# Mutating a minibinder against a chagasin-domain protein

The target is a proteinase inhibitor I42 chagasin domain-containing protein from the SAR202 cluster, or possibly one domain of it.

Target sequence: MRYVLFLILLMAGCSFSQGERVIFNVTCDRFLEDKHLNWSVYLQPEDSLLITLCSNSTTGFQWSEFARINDERVLTQVEHTYTPPQMEIPGAPGKESWVLTPLKKGKSVVSWEYSRPWVGGEKSEWTLTATVVVE

Its binding site combines a greasy helix near the N-terminus (L7, L10, M11), strand residues such as V78, E79 and T101, and loops carrying P45, E46, D47, E72, R73 and L103. The binder has 92 residues and three helices.

Starting binder: NEEEALELIRQILRDMREALPRFKEELQRARQRQRQRGGRGSSSRSRARRRLQREAMREFIRRIRRRIGRNGSLSLLQFFLKIFYHYLNNAA

Structure prediction before any mutation:
Amino acid sequence: MRYVLFLILLMAGCSFSQGERVIFNVTCDRFLEDKHLNWSVYLQPEDSLLITLCSNSTTGFQWSEFARINDERVLTQVEHTYTPPQMEIPGAPGKESWVLTPLKKGKSVVSWEYSRPWVGGEKSEWTLTATVVVE
Amino acid sequence: NEEEALELIRQILRDMREALPRFKEELQRARQRQRQRGGRGSSSRSRARRRLQREAMREFIRRIRRRIGRNGSLSLLQFFLKIFYHYLNNAA
């Protein structure tokens, strides 16, 4: 830990580069049209990725709290949030959001699965797969 | 203000100093359990290490998020995560 403190003190005199937040928002209509989405996403090491997906808990479906990250050396999840619908209409959908941040340059596949989580529940009703390239 | 930033950094460093011995201890316990079951192959040991690293990272992230708040600096979070991940990778 001494070397970590020393490194931090050396970097205290430098400006940190602030990255961009790359934002994707996928509506319920988009998933009703295509149940299984497959994307390529490009980030710089200082960026973050915000994914927001339609989520309707009244149906018993939910996204996994943690995205499945194929290479956790490259990319890690730092946040998950559920946002309820703004209008109090029975059956109205909410949103779930995840924030991911790079740890180093490289490539990782990240997957989200929308399912009823109990035994015998419907699985993979909707999926999102993102190939994230950090360069 | 500089004094508040330094105190925050000290707190995060303390969190890291506490987390690393816990990770090493958990890893040693996992290796002992595998030896009692006949010493399974290298892929089983790798999966156990990856699970323990994931758990350690998630707990560390949770602690930093509590300290810097919901709208806190993502750059600061990234900086400490890269350091902590490096130490987890190099732990015995």

Nothing here is measured in a lab: structures and outcomes alike are computed. Each trial makes one mutation in the best binder so far, called the template.

## N89E

Q: Binder N89, in helix 3, has no steady target contact. Is N89E a predicted improvement over the template?

A: Yes, and it becomes the template. E89 only grazes target R73, though their opposite charges may help. Binder M57 gains packing on target L103, and binder Q78 and K82 gain hydrogen bonds to the backbone of target E46 and P45, respectively.

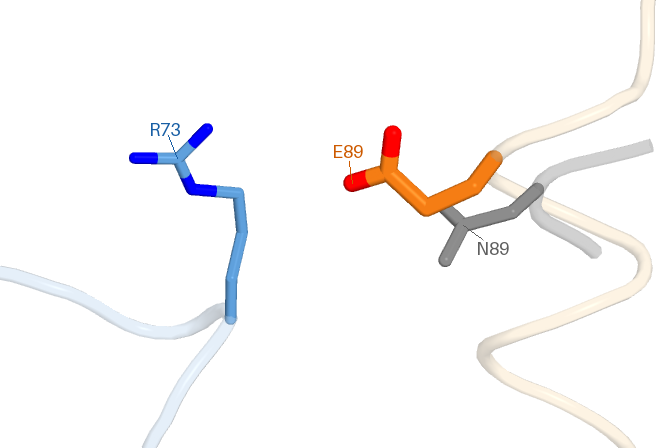
N89E beside target R73, with the old side chain gray, the new one orange and target residues blue. The close-ups each come from a single predicted structure, whose polar contacts are dashed; some don't hold up in repeat predictions, and the text doesn't count them.

## Y87L

Q: Binder Y87, in helix 3, makes no lasting target contact. Should Y87L be kept for predicted affinity?

A: It is optional, since binding seems unaffected, and the template stays. Leucine makes no lasting contact either, which may explain the indifference.

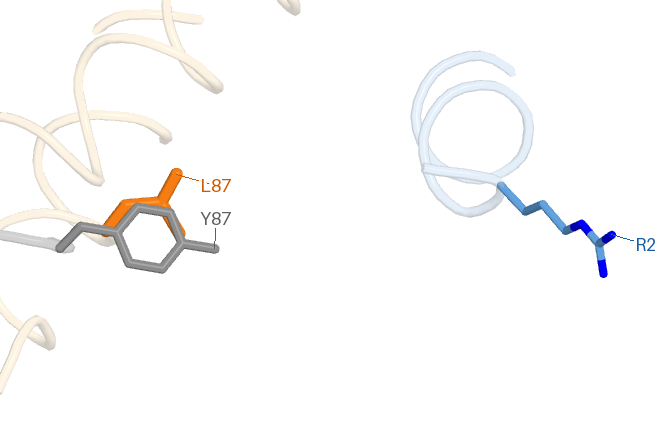
Y87L with target R2.

## Y85S

Q: Binder Y85, in helix 3, packs against target R73 and L103. Would swapping in Y85S improve predicted binding?

A: Yes, and it is carried forward. Serine merely brushes target L103, and binder M57 loses its packing there. Lost contacts do not explain a gain, but a smaller side chain may let the helix settle more comfortably.

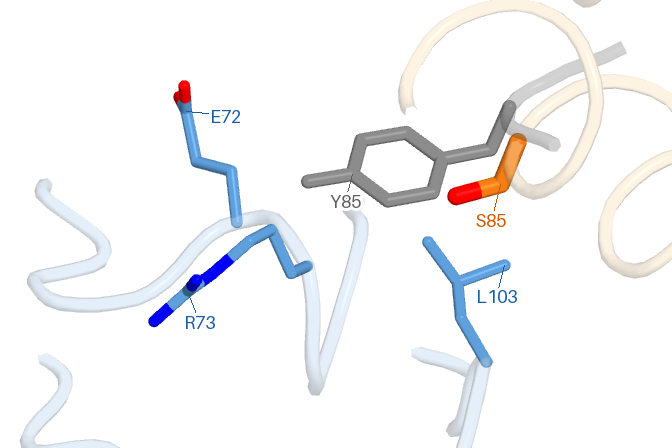
Y85S with target E72, R73 and L103.

## I83Q

Q: Binder I83, in helix 3, has no steady hold on the target. Does I83Q make the binder stickier in the prediction?

A: No, much less sticky, and it is dropped. Glutamine has no steady contact either, so the interface offers no explanation. Isoleucine may support the binder's own hydrophobic core.

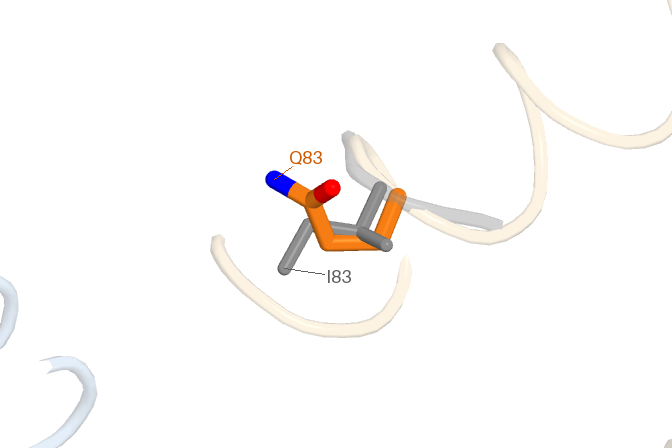
I83Q, with no target residue close enough to draw.

## R70P

Q: Binder R70, in a loop, has no stable target partner in this template. Is R70P predicted to outperform the template?

A: No, performance is on par, and arginine stays. Proline finds no partner either, and the loop apparently tolerates its rigid ring.

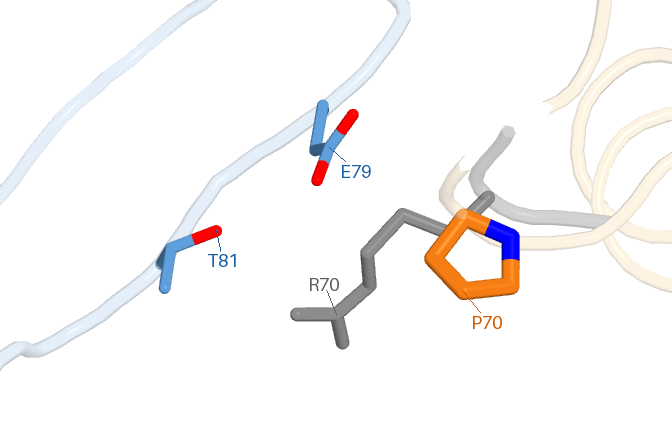
R70P with target E79 and T81.

## M57Y

Q: Binder M57, in helix 2, lightly touches target T76 and L103. Is M57Y expected to improve on the template?

A: No, it is a large step backward and is discarded. Tyrosine packs against target E72 and L103, but binder R54 loses its salt bridge to target E72, and binder Q78 its hydrogen bond to the target's E46 backbone. The bulky ring probably displaces more useful interactions.

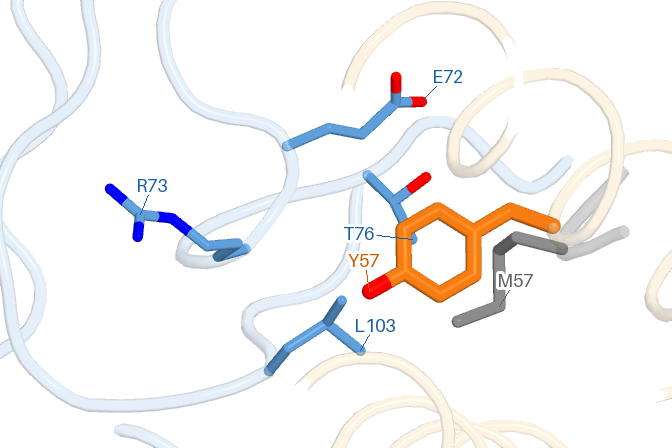
M57Y with target E72, R73, T76 and L103.

## I61E

Q: Binder I61, in helix 2, rests against target V78. Does I61E merit keeping for predicted affinity?

A: No, it seems to undermine binding severely. The variant cannot be placed on the target with confidence. Glutamate likely suits this spot poorly because it puts a negative charge against a hydrophobic valine and near acidic target E79.

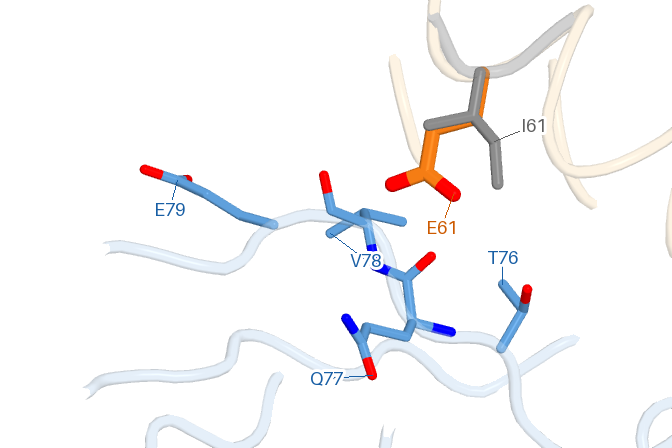
I61E overlaid on the template's pose, with target T76, Q77, V78 and E79.

## E89Y

Q: Binder E89, in helix 3, now packs against target R73. Would switching to E89Y give a better predicted binder?

A: Yes, an improvement, and it becomes the template. Tyrosine keeps the packing and adds a hydrogen bond to the backbone of target E72, while binder R70 gains a salt bridge to target E79. An aromatic ring probably suits the arginine's flat, charged end, with the hydroxyl offering a further anchor.

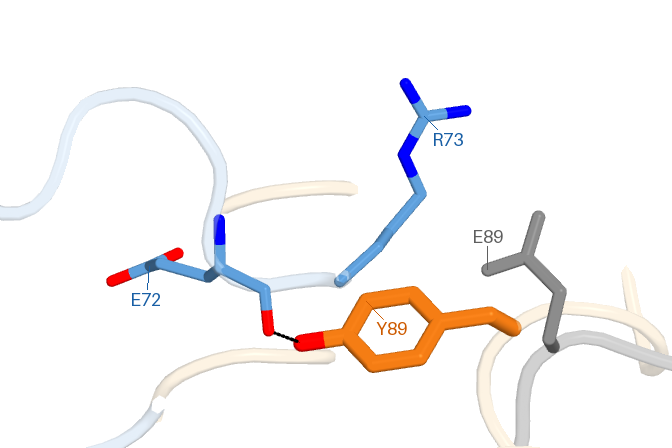
E89Y with target E72 and R73.

## I9T

Q: Binder I9, in helix 1, now skims target L7, L10 and M11. Does I9T make the modelled binder stickier?

A: No, about equally sticky, so the template is unchanged. Threonine just grazes target I8. Such light contacts probably contribute little with either side chain.

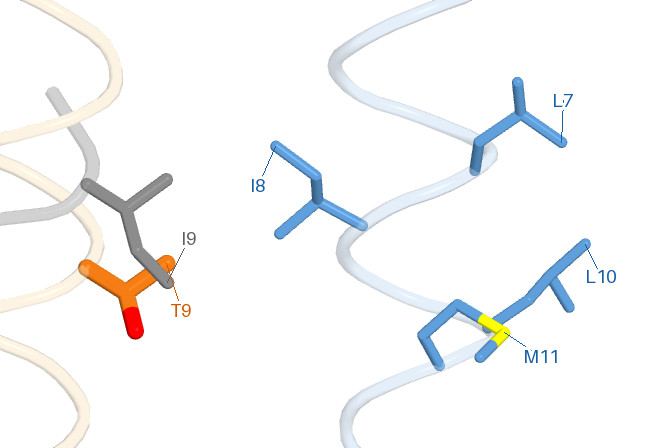
I9T with target L7, I8, L10 and M11.

## Q78E

Q: Binder Q78, in helix 3, hydrogen-bonds to the backbone of target E46 and D47, and both bonds to and packs against target T101. Does Q78E outperform the template in predicted binding?

A: No, it underperforms badly and is dropped. Glutamate keeps the T101 contacts but loses both backbone bonds, and new packing of binder Y89 on target E72 does not compensate. Unlike glutamine, a charged glutamate cannot donate hydrogen bonds, and this acidic loop probably repels it.

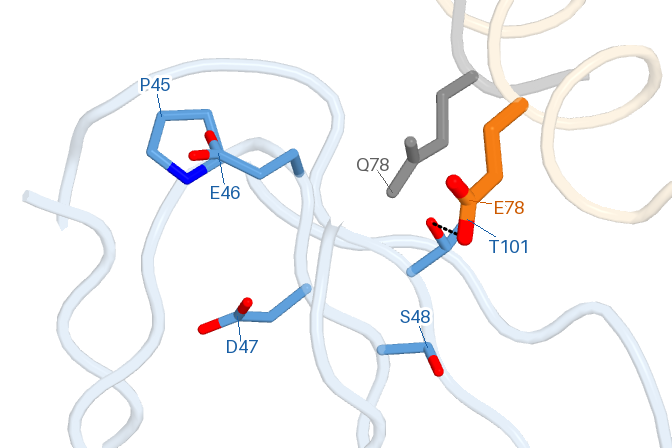
Q78E with target P45, E46, D47, S48 and T101.

## Q53F

Q: Binder Q53, in helix 2, makes no consistent target contact. Is Q53F a computed improvement over the template?

A: No, it is a major step backward, and glutamine stays. Phenylalanine packs against target E72, but the binder loses three contacts: R70 with target E79, Q78 with the target's E46 backbone, and S85 with target L103. As at position 57, a ring beside E72 may shift the binder out of place.

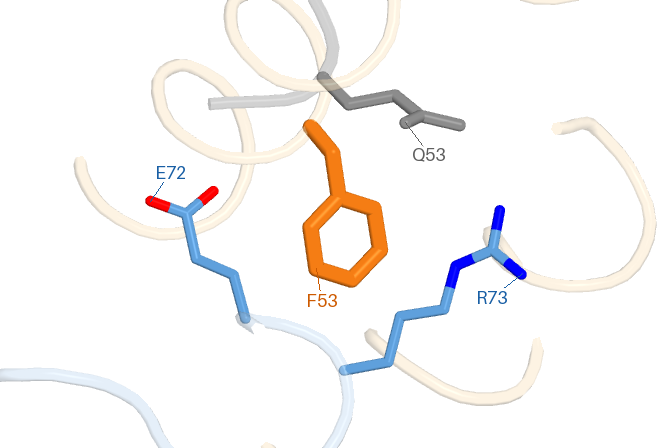
Q53F with target E72 and R73.

## A91I

Q: Binder A91, near the end of helix 3, has no steady target contact. Should A91I be adopted for predicted affinity?

A: It is optional; binding seems unaffected, and alanine stays. Isoleucine also makes no steady contact, so the extra bulk probably lies outside the interface.

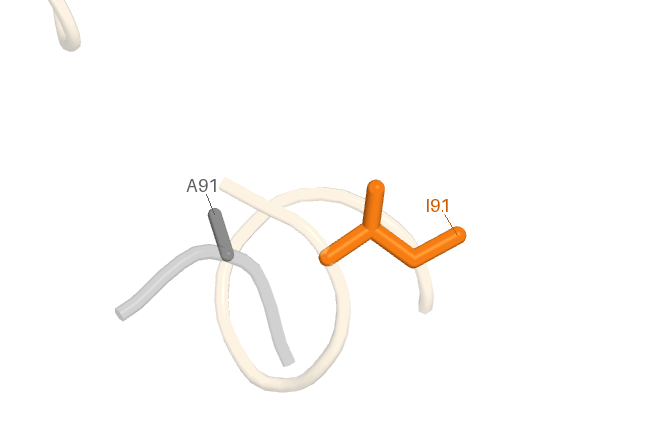
A91I, with no target residue near enough to show.

## L13Q

Q: Binder L13, in helix 1, makes only glancing contact with target L7. Would trading the template for L13Q improve predicted binding?

A: No, it is a severe setback and is left behind. No reliable bound arrangement emerges. The faint original contact hardly explains this, so leucine's hydrophobicity may matter for holding the binder's helices together.

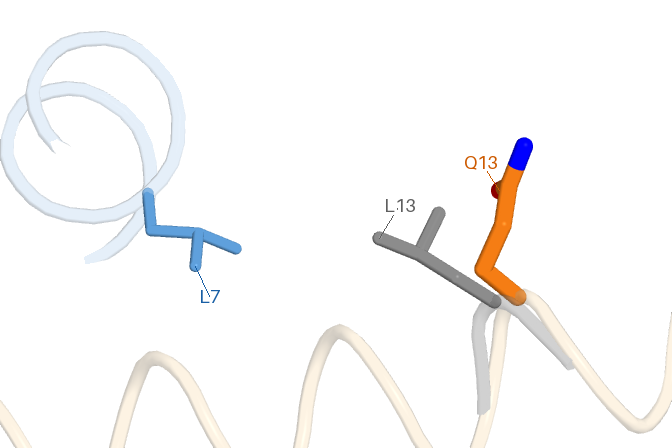
L13Q overlaid on the template's pose, with target L7.

## L77V

Q: Binder L77, in helix 3, packs against target V78. Is L77V predicted to make the binder stickier?

A: No, less sticky, so leucine stays. Valine has no steady target contact, and the salt bridge from binder R70 to target E79 disappears. The shorter side chain probably cannot reach V78, and valine is also less at home in a helix.

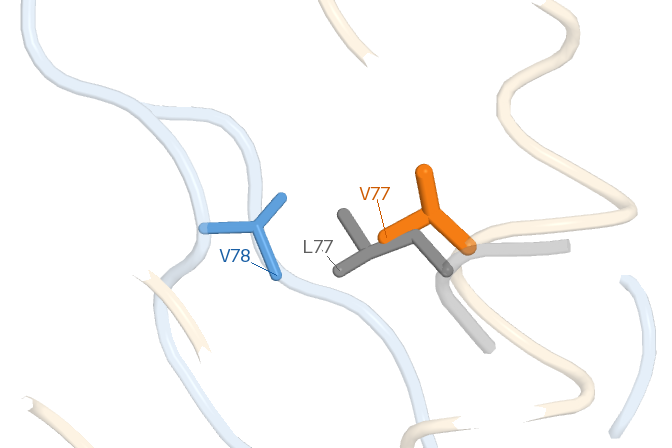
L77V with target V78.

## S75I

Q: Binder S75, in helix 3, hydrogen-bonds to the backbone of target S17. Is S75I expected to outperform the template?

A: No, it is on par and is not adopted. Isoleucine makes no stable contact and binder R70 loses its bridge to target E79, while binder F79 gains packing on target M11. Either the changes offset each other or the lost polar contacts matter little.

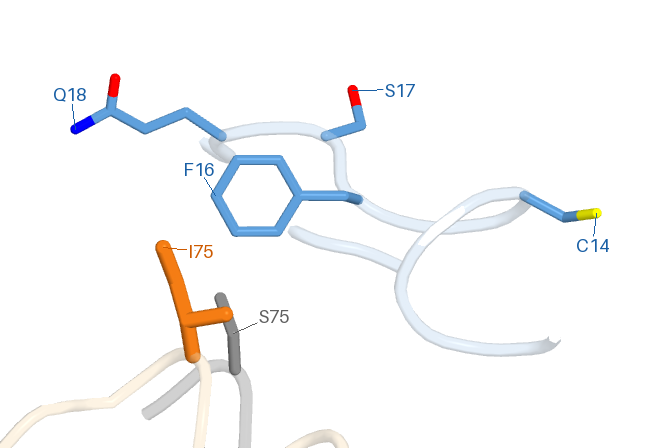
S75I with target C14, F16, S17 and Q18.

## F79S

Q: Binder F79, in helix 3, now lies against target L10. Is F79S a predicted improvement on the template?

A: No, it is a large step backward and is discarded. The variant's position on the target becomes uncertain. A small polar serine likely cannot replace the ring's broad contact with the target's greasy helix.

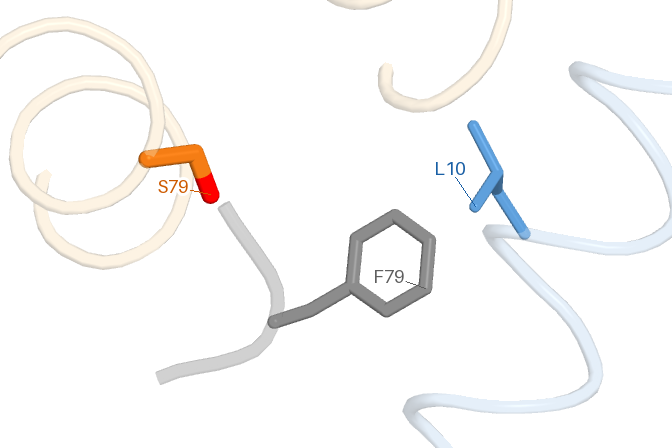
F79S overlaid on the template's pose, with target L10.

## L13I

Q: Binder L13, in helix 1, just brushes target L7. Should L13I be taken forward for predicted affinity?

A: It is optional, as binding seems unchanged, and leucine stays. Isoleucine packs against target L5 and I8, and binder R70 gains a hydrogen bond to target T81. Together with L13Q, this suggests that hydrophobicity matters more here than exact shape.

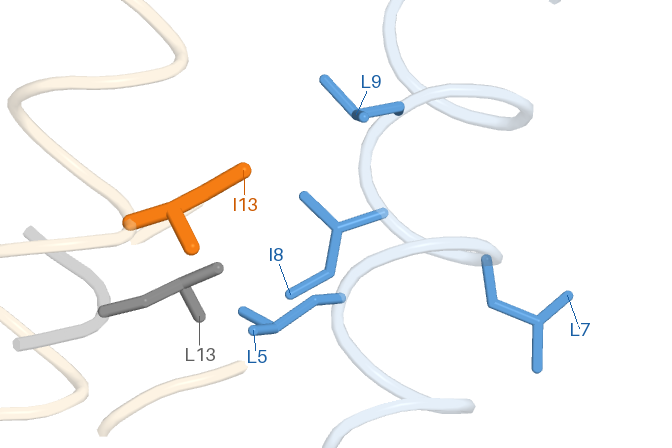
L13I with target L5, L7, I8 and L9.

## K82E

Q: Binder K82, in helix 3, hydrogen-bonds to the backbone of target P45 and packs against target L103. Would swapping in K82E improve modelled binding?

A: No, it is a large setback, and lysine stays. Glutamate keeps the packing but loses the hydrogen bond. Binder Q78 moves its backbone bonds from target E46 and D47 to P45 and P102, and binder R70 loses its bridge to target E79. Reversing the charge beside an acidic loop probably disturbs the whole arrangement.

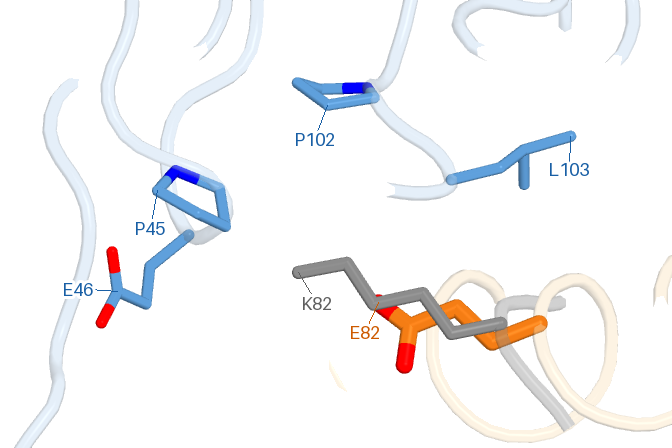
K82E with target P45, E46, P102 and L103.

## S85R

Q: Binder S85, in helix 3, now sits against target L103. Does S85R make the binder stickier in the prediction?

A: No, far less sticky, and it is dropped. Arginine packs against target R73 and L103 but brings its positive charge close to target K104, and binder K82 loses its bond to the target's P45 backbone. Repulsion and crowding are likely causes, consistent with serine also beating the bulky tyrosine.

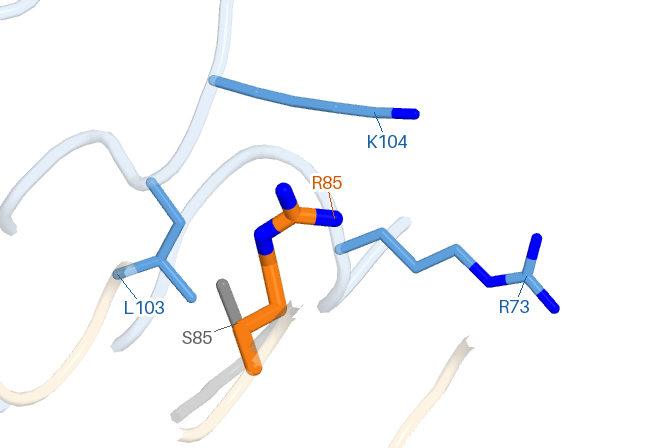
S85R with target R73, L103 and K104.

## The final design

The best design comes from the E89Y trial. It differs from the start by Y85S and N89Y, the latter reached through glutamate. Its predicted binding is far better than the start's, and its interface is modelled with confidence.

Final binder: NEEEALELIRQILRDMREALPRFKEELQRARQRQRQRGGRGSSSRSRARRRLQREAMREFIRRIRRRIGRNGSLSLLQFFLKIFSHYLYNAA

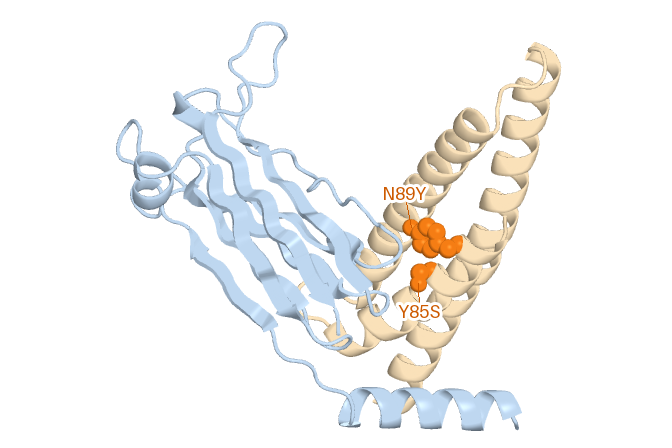
The whole final complex, with the target pale blue, the binder pale orange and side chains that differ from the start as orange spheres.

## What this target wants

The predictions favor hydrophobic side chains on the target's greasy patches: binder I61 and L77 against target V78, and binder F79 against target L10. Binder positions 13 and 83 also seem to need hydrophobic residues, possibly to support the fold.

At the target's P45–D47 loop, they favor hydrogen-bond donors, binder Q78 and K82. A small serine suits binder position 85 beside target L103, and tyrosine suits position 89 beside target E72 and R73. Binder R54 and R65 pair with target E72 and E79, and binder R58 packs against target F66, though none of the three is tested.

The predictions argue against glutamate at binder positions 61, 78 and 82, aromatic rings at 53 and 57, bulk at 85 (especially with positive charge), and shorter side chains at 77 and 79. Positions 9, 70, 75, 87 and 91 each tolerate the one substitution tried. Added contacts alone are a poor guide, because a larger side chain can gain packing while costing interactions elsewhere.